The starting design is a 64-residue minibinder, two helices joined by a long loop, set against a DUF1062 domain-containing protein from Oscillospiraceae. All structures and effects here come from computer prediction and may not match real binding.

Target: MEHIDWEVQYLSLPAVRRHCQKCGGPSRFVCSGNFRVNAQRKSLDIWLIYRCACCHTTYNMDVYSRVRPDNIPPSELARFLQNDEQLAWQYATDNSVLQKNGVVLDTVDYRIQGLLPTPQMGKIQLQLHSRYALPVRVGTVLRKKMEFSAGELKILVESGRIWMDESDRRWIRRKLFYGCTLYMQLPPKEY

Starting design: NKRERLKKMAKELEKKIRDLVIEYGSGDDPDSDDSHNSGMTEEQRKILQDVAKEYEEIVEELKQ

The binder's first helix lies across target L44, P69, P74, L77 and L81, and its second meets target P74, S75, A78 and L81. The loop runs over the target's strands, hydrogen bonding to R36, R51 and nearby backbone.

## Design 1: G25L and P30E

With G25L and P30E, predicted binding weakens. Leucine, in the first helix, rests against target V37 and A39 but loses glycine's backbone hydrogen bond to A39. Glutamate, in the loop, gives up proline's contact with target W47. The pose shifts, and binder D28 and D29 lose their bonds to target R36. Either substitution could be responsible, and the start remains the running best.

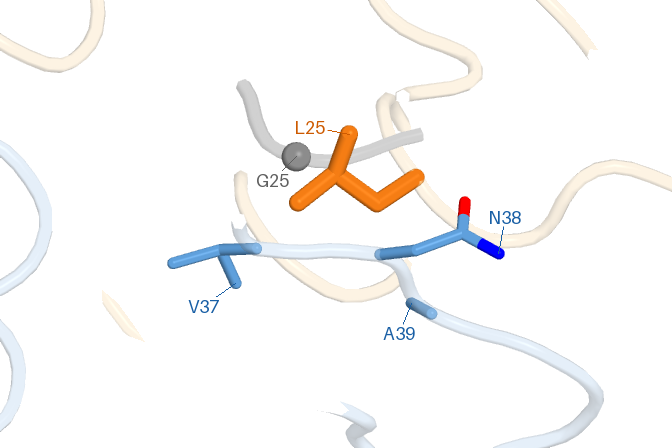
G25L beside target V37, N38 and A39, with the old side chain gray, the new one orange and target residues blue. Throughout, dashed lines are the polar contacts of just the one model drawn; only those that persist from model to model count as bonds in the text.

## Design 2: E14K and D28E

When E14K and D28E are made together, predicted binding goes down. E14 lay against target P74, and D28 formed a salt bridge with target R36. The new design has no reliable pose, so the effects of reversing one charge and lengthening the other side chain cannot be traced.

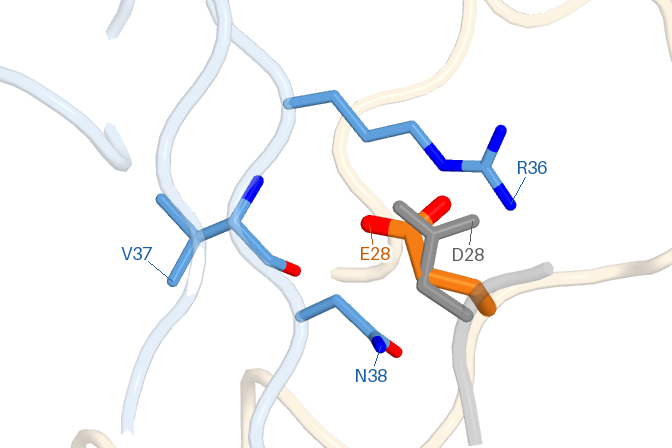
D28E with target R36, V37 and N38.

## Design 3: S35D and H36G

The loop substitutions S35D and H36G are predicted to enhance affinity. Serine's backbone bonded to target R36; aspartate's bonds to target N34, while its side chain forms a salt bridge with target R51. Glycine gives up histidine's contact with target N34. Nearby, binder D34 gains a salt bridge to target R36, and binder D33 and N37 gain hydrogen bonds to target T58 and N83, respectively.

A more acidic, flexible loop plausibly fits these arginines better, though the credit belongs to the pair. This becomes the running best.

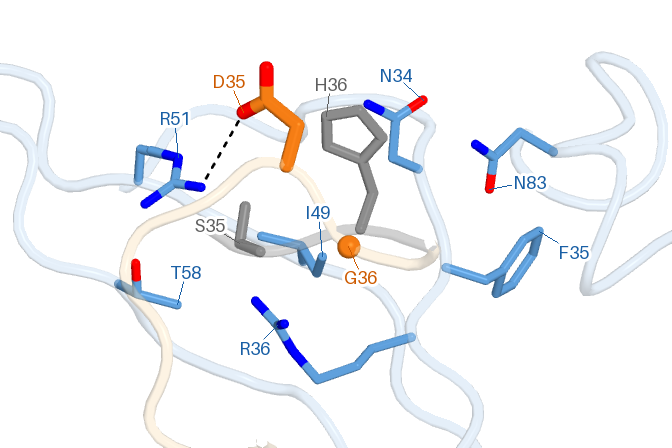
S35D and H36G among target N34, F35, R36, I49 and R51.

## Design 4: R18H and D33N

With R18H and D33N, modelled binding weakens. Histidine, in the first helix, bonds to the backbone of target P69 but loses arginine's salt bridge to target D70 and its contact with L77. N33 keeps aspartate's hydrogen bonds to target R51 and T58. The lost salt bridge is a likely cost, although removing a negative charge near the target's arginines may also matter.

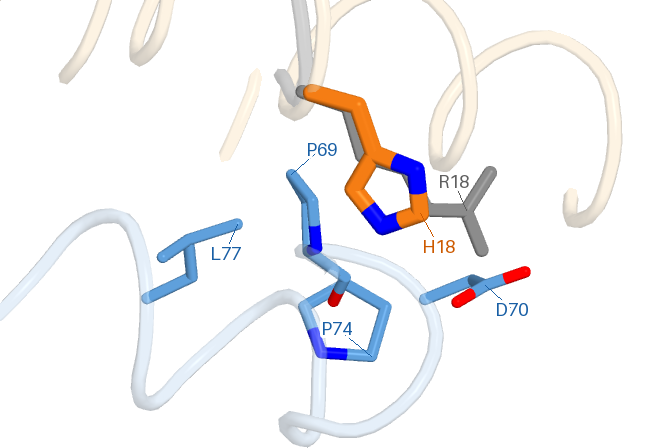
R18H with target P69, D70, P74 and L77.

## Design 5: N37F

Under N37F, predicted binding stays about where it was. Asparagine bonded to target N83 and the backbone of F35, V37 and F80, whereas phenylalanine only grazes V37. New contacts from the binder's second helix to target A78, L81 and Q82 may make up the difference. The running best keeps N37.

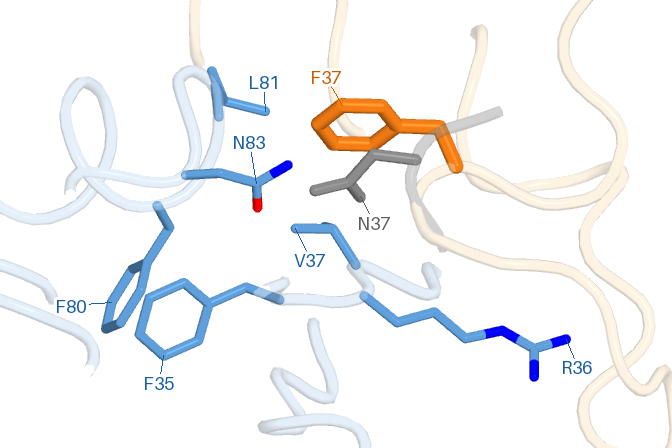
N37F near target F35, V37, F80, L81 and N83.

## Design 6: I17V and D34R

I17V and D34R together are expected to reduce affinity. The smaller valine, in the first helix, no longer reaches target L77. In the loop, arginine replaces a salt bridge to target R36 with a positive charge beside it, and binder P30 and D33 also lose contacts. Repulsion is a reasonable explanation, though the valine may contribute.

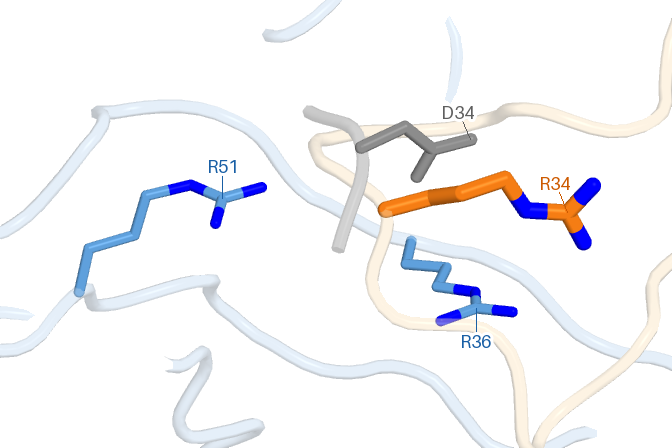
D34R with target R36 and R51.

## Design 7: N37D and L48H

With N37D and L48H, predicted binding weakens sharply. No trustworthy pose emerges, so any explanation rests on the old contacts. Aspartate cannot donate side-chain hydrogen bonds to the target's backbone as asparagine can. Histidine puts a polar ring where leucine, in the second helix, met the nonpolar target A78 and L81.

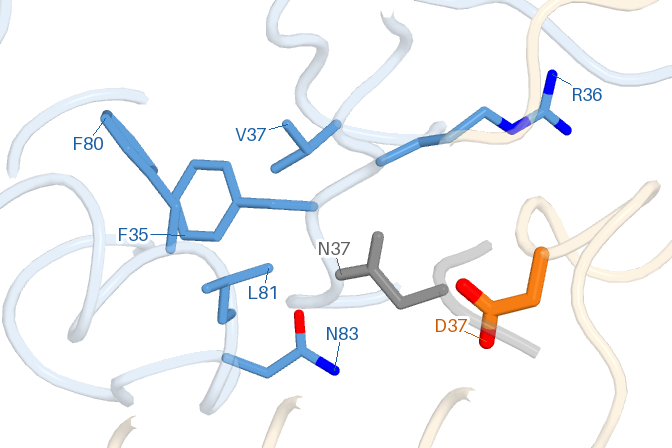
N37D near target F35, V37, F80, L81 and N83.

## Design 8: D33W

Predicted binding goes down with D33W. Aspartate's hydrogen bonds to target R51 and T58 give way to contacts with target R36, while binder P30 leaves target W47 and binder D34 loses its backbone bond to R36. The bulky ring appears to unsettle the surrounding loop.

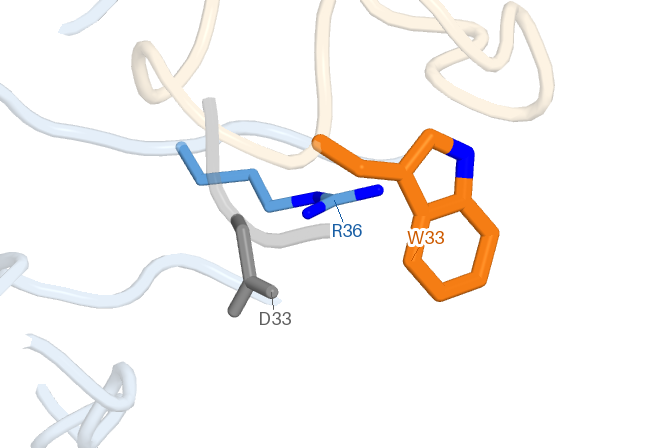
D33W beside target R36, with the old binder laid onto the new pose.

## Design 9: G25A

G25A is computed to enhance affinity. Alanine keeps the backbone hydrogen bond to target A39 and adds close contact with V37, N38 and A39, although binder D29 and E56 lose contacts. A methyl group seems to fill the space without breaking the bond that was lost in the leucine design, and alanine also favors a helix more than glycine does. This becomes the running best.

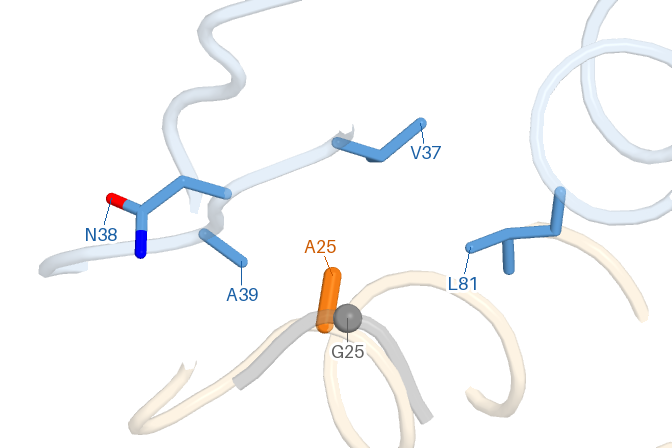
G25A with target V37, N38, A39 and L81.

## Design 10: I22Q and N37Y

With I22Q and N37Y, expected binding weakens. Isoleucine, in the first helix, sat against target K42 and P69, which glutamine only brushes. Tyrosine keeps a hydrogen bond to target N83 but loses those to the target's backbone. Since phenylalanine was tolerated at 37, I22Q may carry the cost, though neither substitution is tested alone.

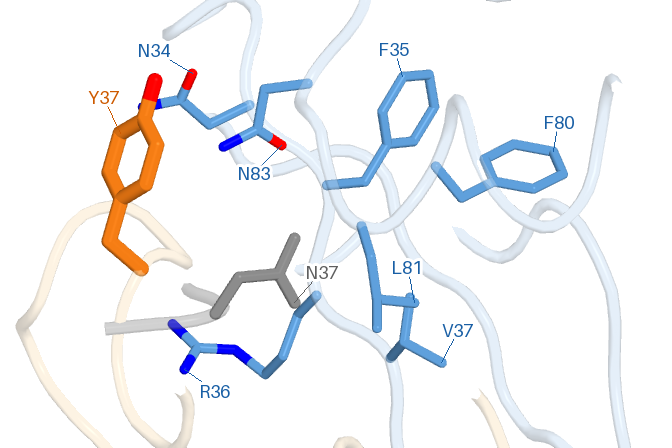
N37Y near target F35, V37, F80, L81 and N83.

## Design 11: M9E and M40I

After M9E and M40I, predicted binding goes up. Position 9 has no lasting target contact before or after, and isoleucine in the loop meets target L81 as methionine did. Around them, binder I17 moves from target L77 to P74, binder Y24 reaches target L81, and other contacts come and go. These changes do not clearly explain the gain. Both substitutions join the running best.

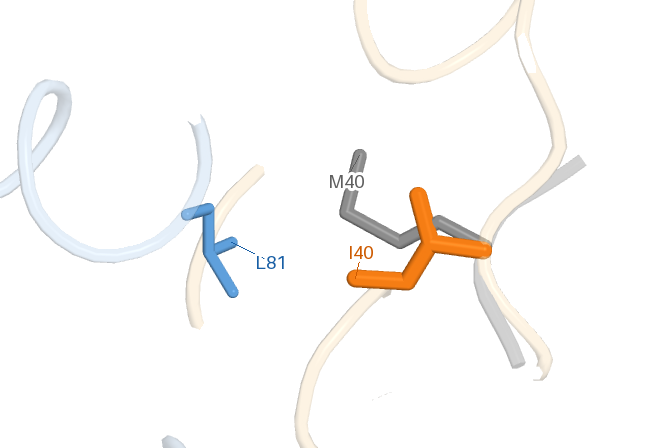
M40I beside target L81.

## Design 12: D29H

The prediction for D29H is reduced affinity. Both side chains only skim target R36, but binder D28 loses its hydrogen bond to target N38, and binder D33 its bond to target T58. The effect looks indirect, perhaps through the loop's shape or charge.

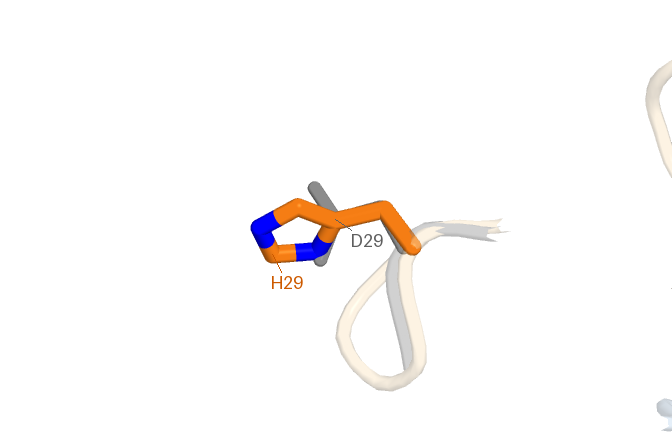
D29H, with no target residue close enough to be drawn.

## Design 13: D28S and D34P

With D28S and D34P, computed binding weakens. Each removes a salt bridge to target R36. Proline, which has no backbone NH, keeps a backbone bond to target R51 but loses the one to R36, as does binder S32. The loop's hold on this arginine appears to loosen.

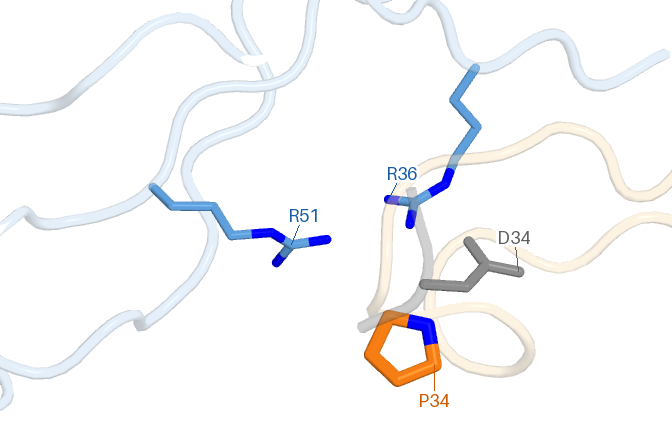
D34P with target R36 and R51.

## Design 14: D28S and Q49R

When D28S is paired with Q49R, predicted binding stays put. Serine trades the salt bridge to target R36 for hydrogen bonds to target V37 and N38. Arginine, in the second helix, makes only glancing contact with target Q82, where glutamine rested. The charge at 28 thus looks dispensable, which suggests that D34P was the greater burden in the previous design. The running best is unchanged.

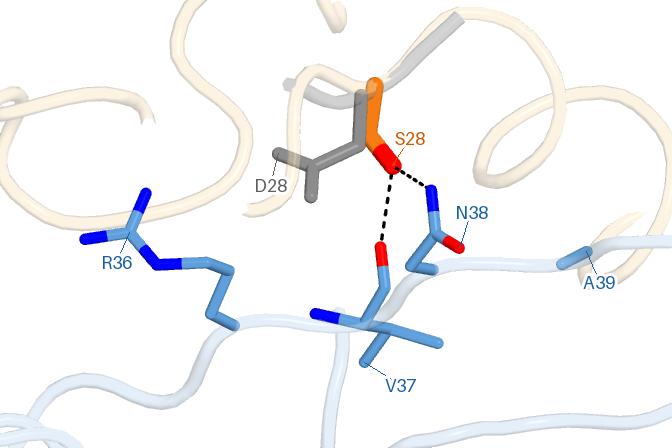
D28S with target R36, V37, N38 and A39.

## Design 15: I17L

I17L is predicted to reduce affinity. Isoleucine sat against target P74, while leucine only brushes P74, L77 and A78. Binder Y24 and P30 also lose contact with target L81 and W47, respectively. The two side chains are the same size, so shape probably matters here.

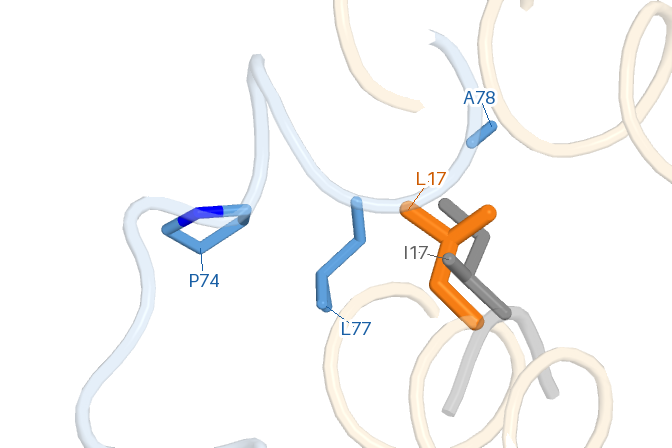
I17L with target P74, L77 and A78.

## Design 16: N37P

With N37P, modelled binding weakens. Asparagine bonded to the backbone of target V37 and touched L81; proline instead lies against target I49. Binder D28 and D33 lose backbone bonds too. Given that phenylalanine was tolerated, proline's constraint on the loop is a likelier cause than the missing amide alone.

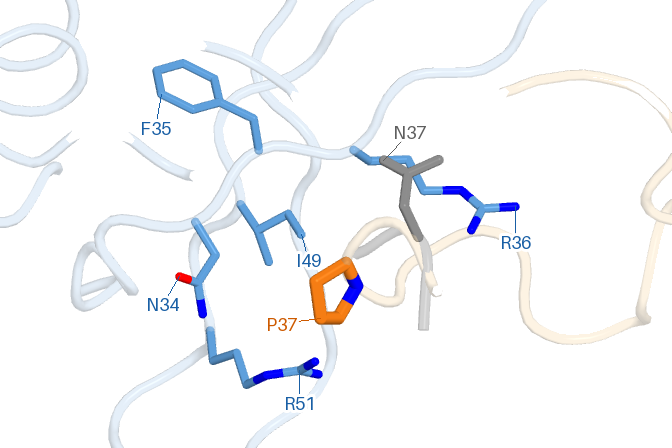
N37P near target F35, R36, I49 and R51, with the old binder laid onto the new pose.

## Design 17: E56Q

Expected binding goes down with E56Q. Glutamate, in the second helix, touched target S75, whereas glutamine finds no lasting partner, and binder I17 leaves target P74. The contacts do not show why removing this charge should matter.

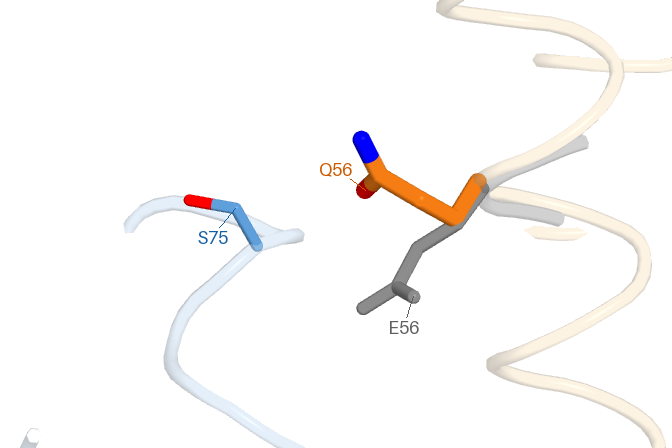
E56Q near target S75.

## Design 18: I17Y and R45M

I17Y and R45M are predicted to reduce affinity greatly. Tyrosine extends the contact at target P74 to L77 and A78. Methionine, in the second helix, touches target L81 but cannot make arginine's hydrogen bond to its backbone. Binder A25 loses contact with target A39, and binder N37 its bond to target V37. The large ring may displace the first helix, or the missing arginine may release an anchor.

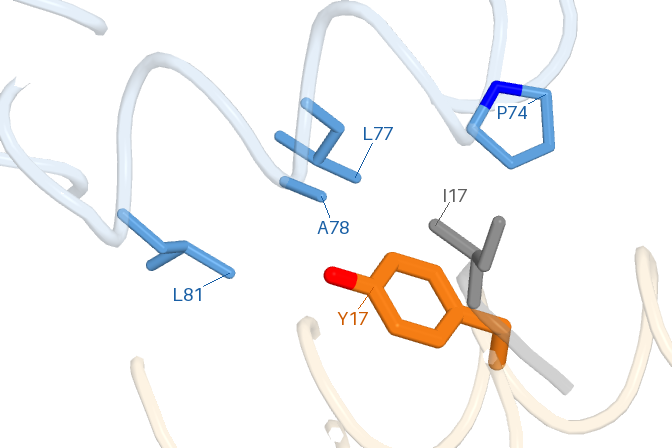
I17Y with target P74, L77, A78 and L81.

## What the target wants

The best design overall is design 11, which carries M9E, G25A, S35D, H36G and M40I and is predicted to bind far better than the start, with a confidently modelled interface.

Final design: NKRERLKKEAKELEKKIRDLVIEYASGDDPDSDDDGNSGITEEQRKILQDVAKEYEEIVEELKQ

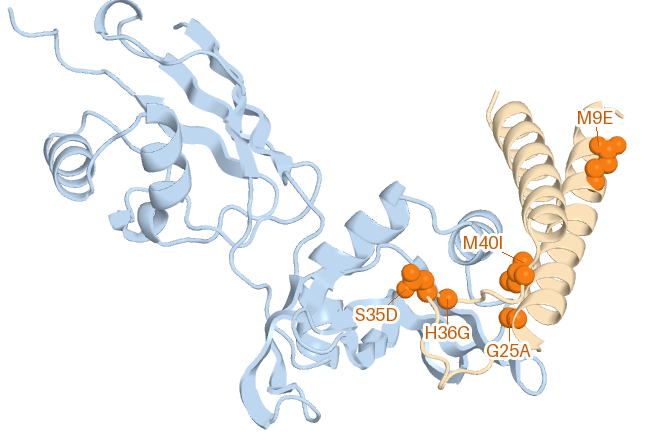
The final complex, with the target pale blue, the binder pale orange and the side chains that differ from the start as orange spheres.

The predictions favor an acidic loop over target R36 and R51, with binder D34 and D35 forming salt bridges and D33 making hydrogen bonds. Binder position 28 appears to accept serine, and 37 accepts asparagine or phenylalanine. Position 25 does best with alanine, which preserves the backbone bond to target A39.

Against the target's helices, the favored design places nonpolar I17, V21, I40 and L48 and aromatic Y24 and Y55 over target P74, L77, A78 and L81. At the edges, binder I22 meets target P69, binder R18 pairs with target D70, and binder R45 bonds to the backbone of target L81, though substitutions at these three were only tried in pairs.

The predictions argue against positive charge at binder position 34, proline at 34 or 37, a bulky ring at 33, and replacing I17, D29 or E56 with the alternatives tried here.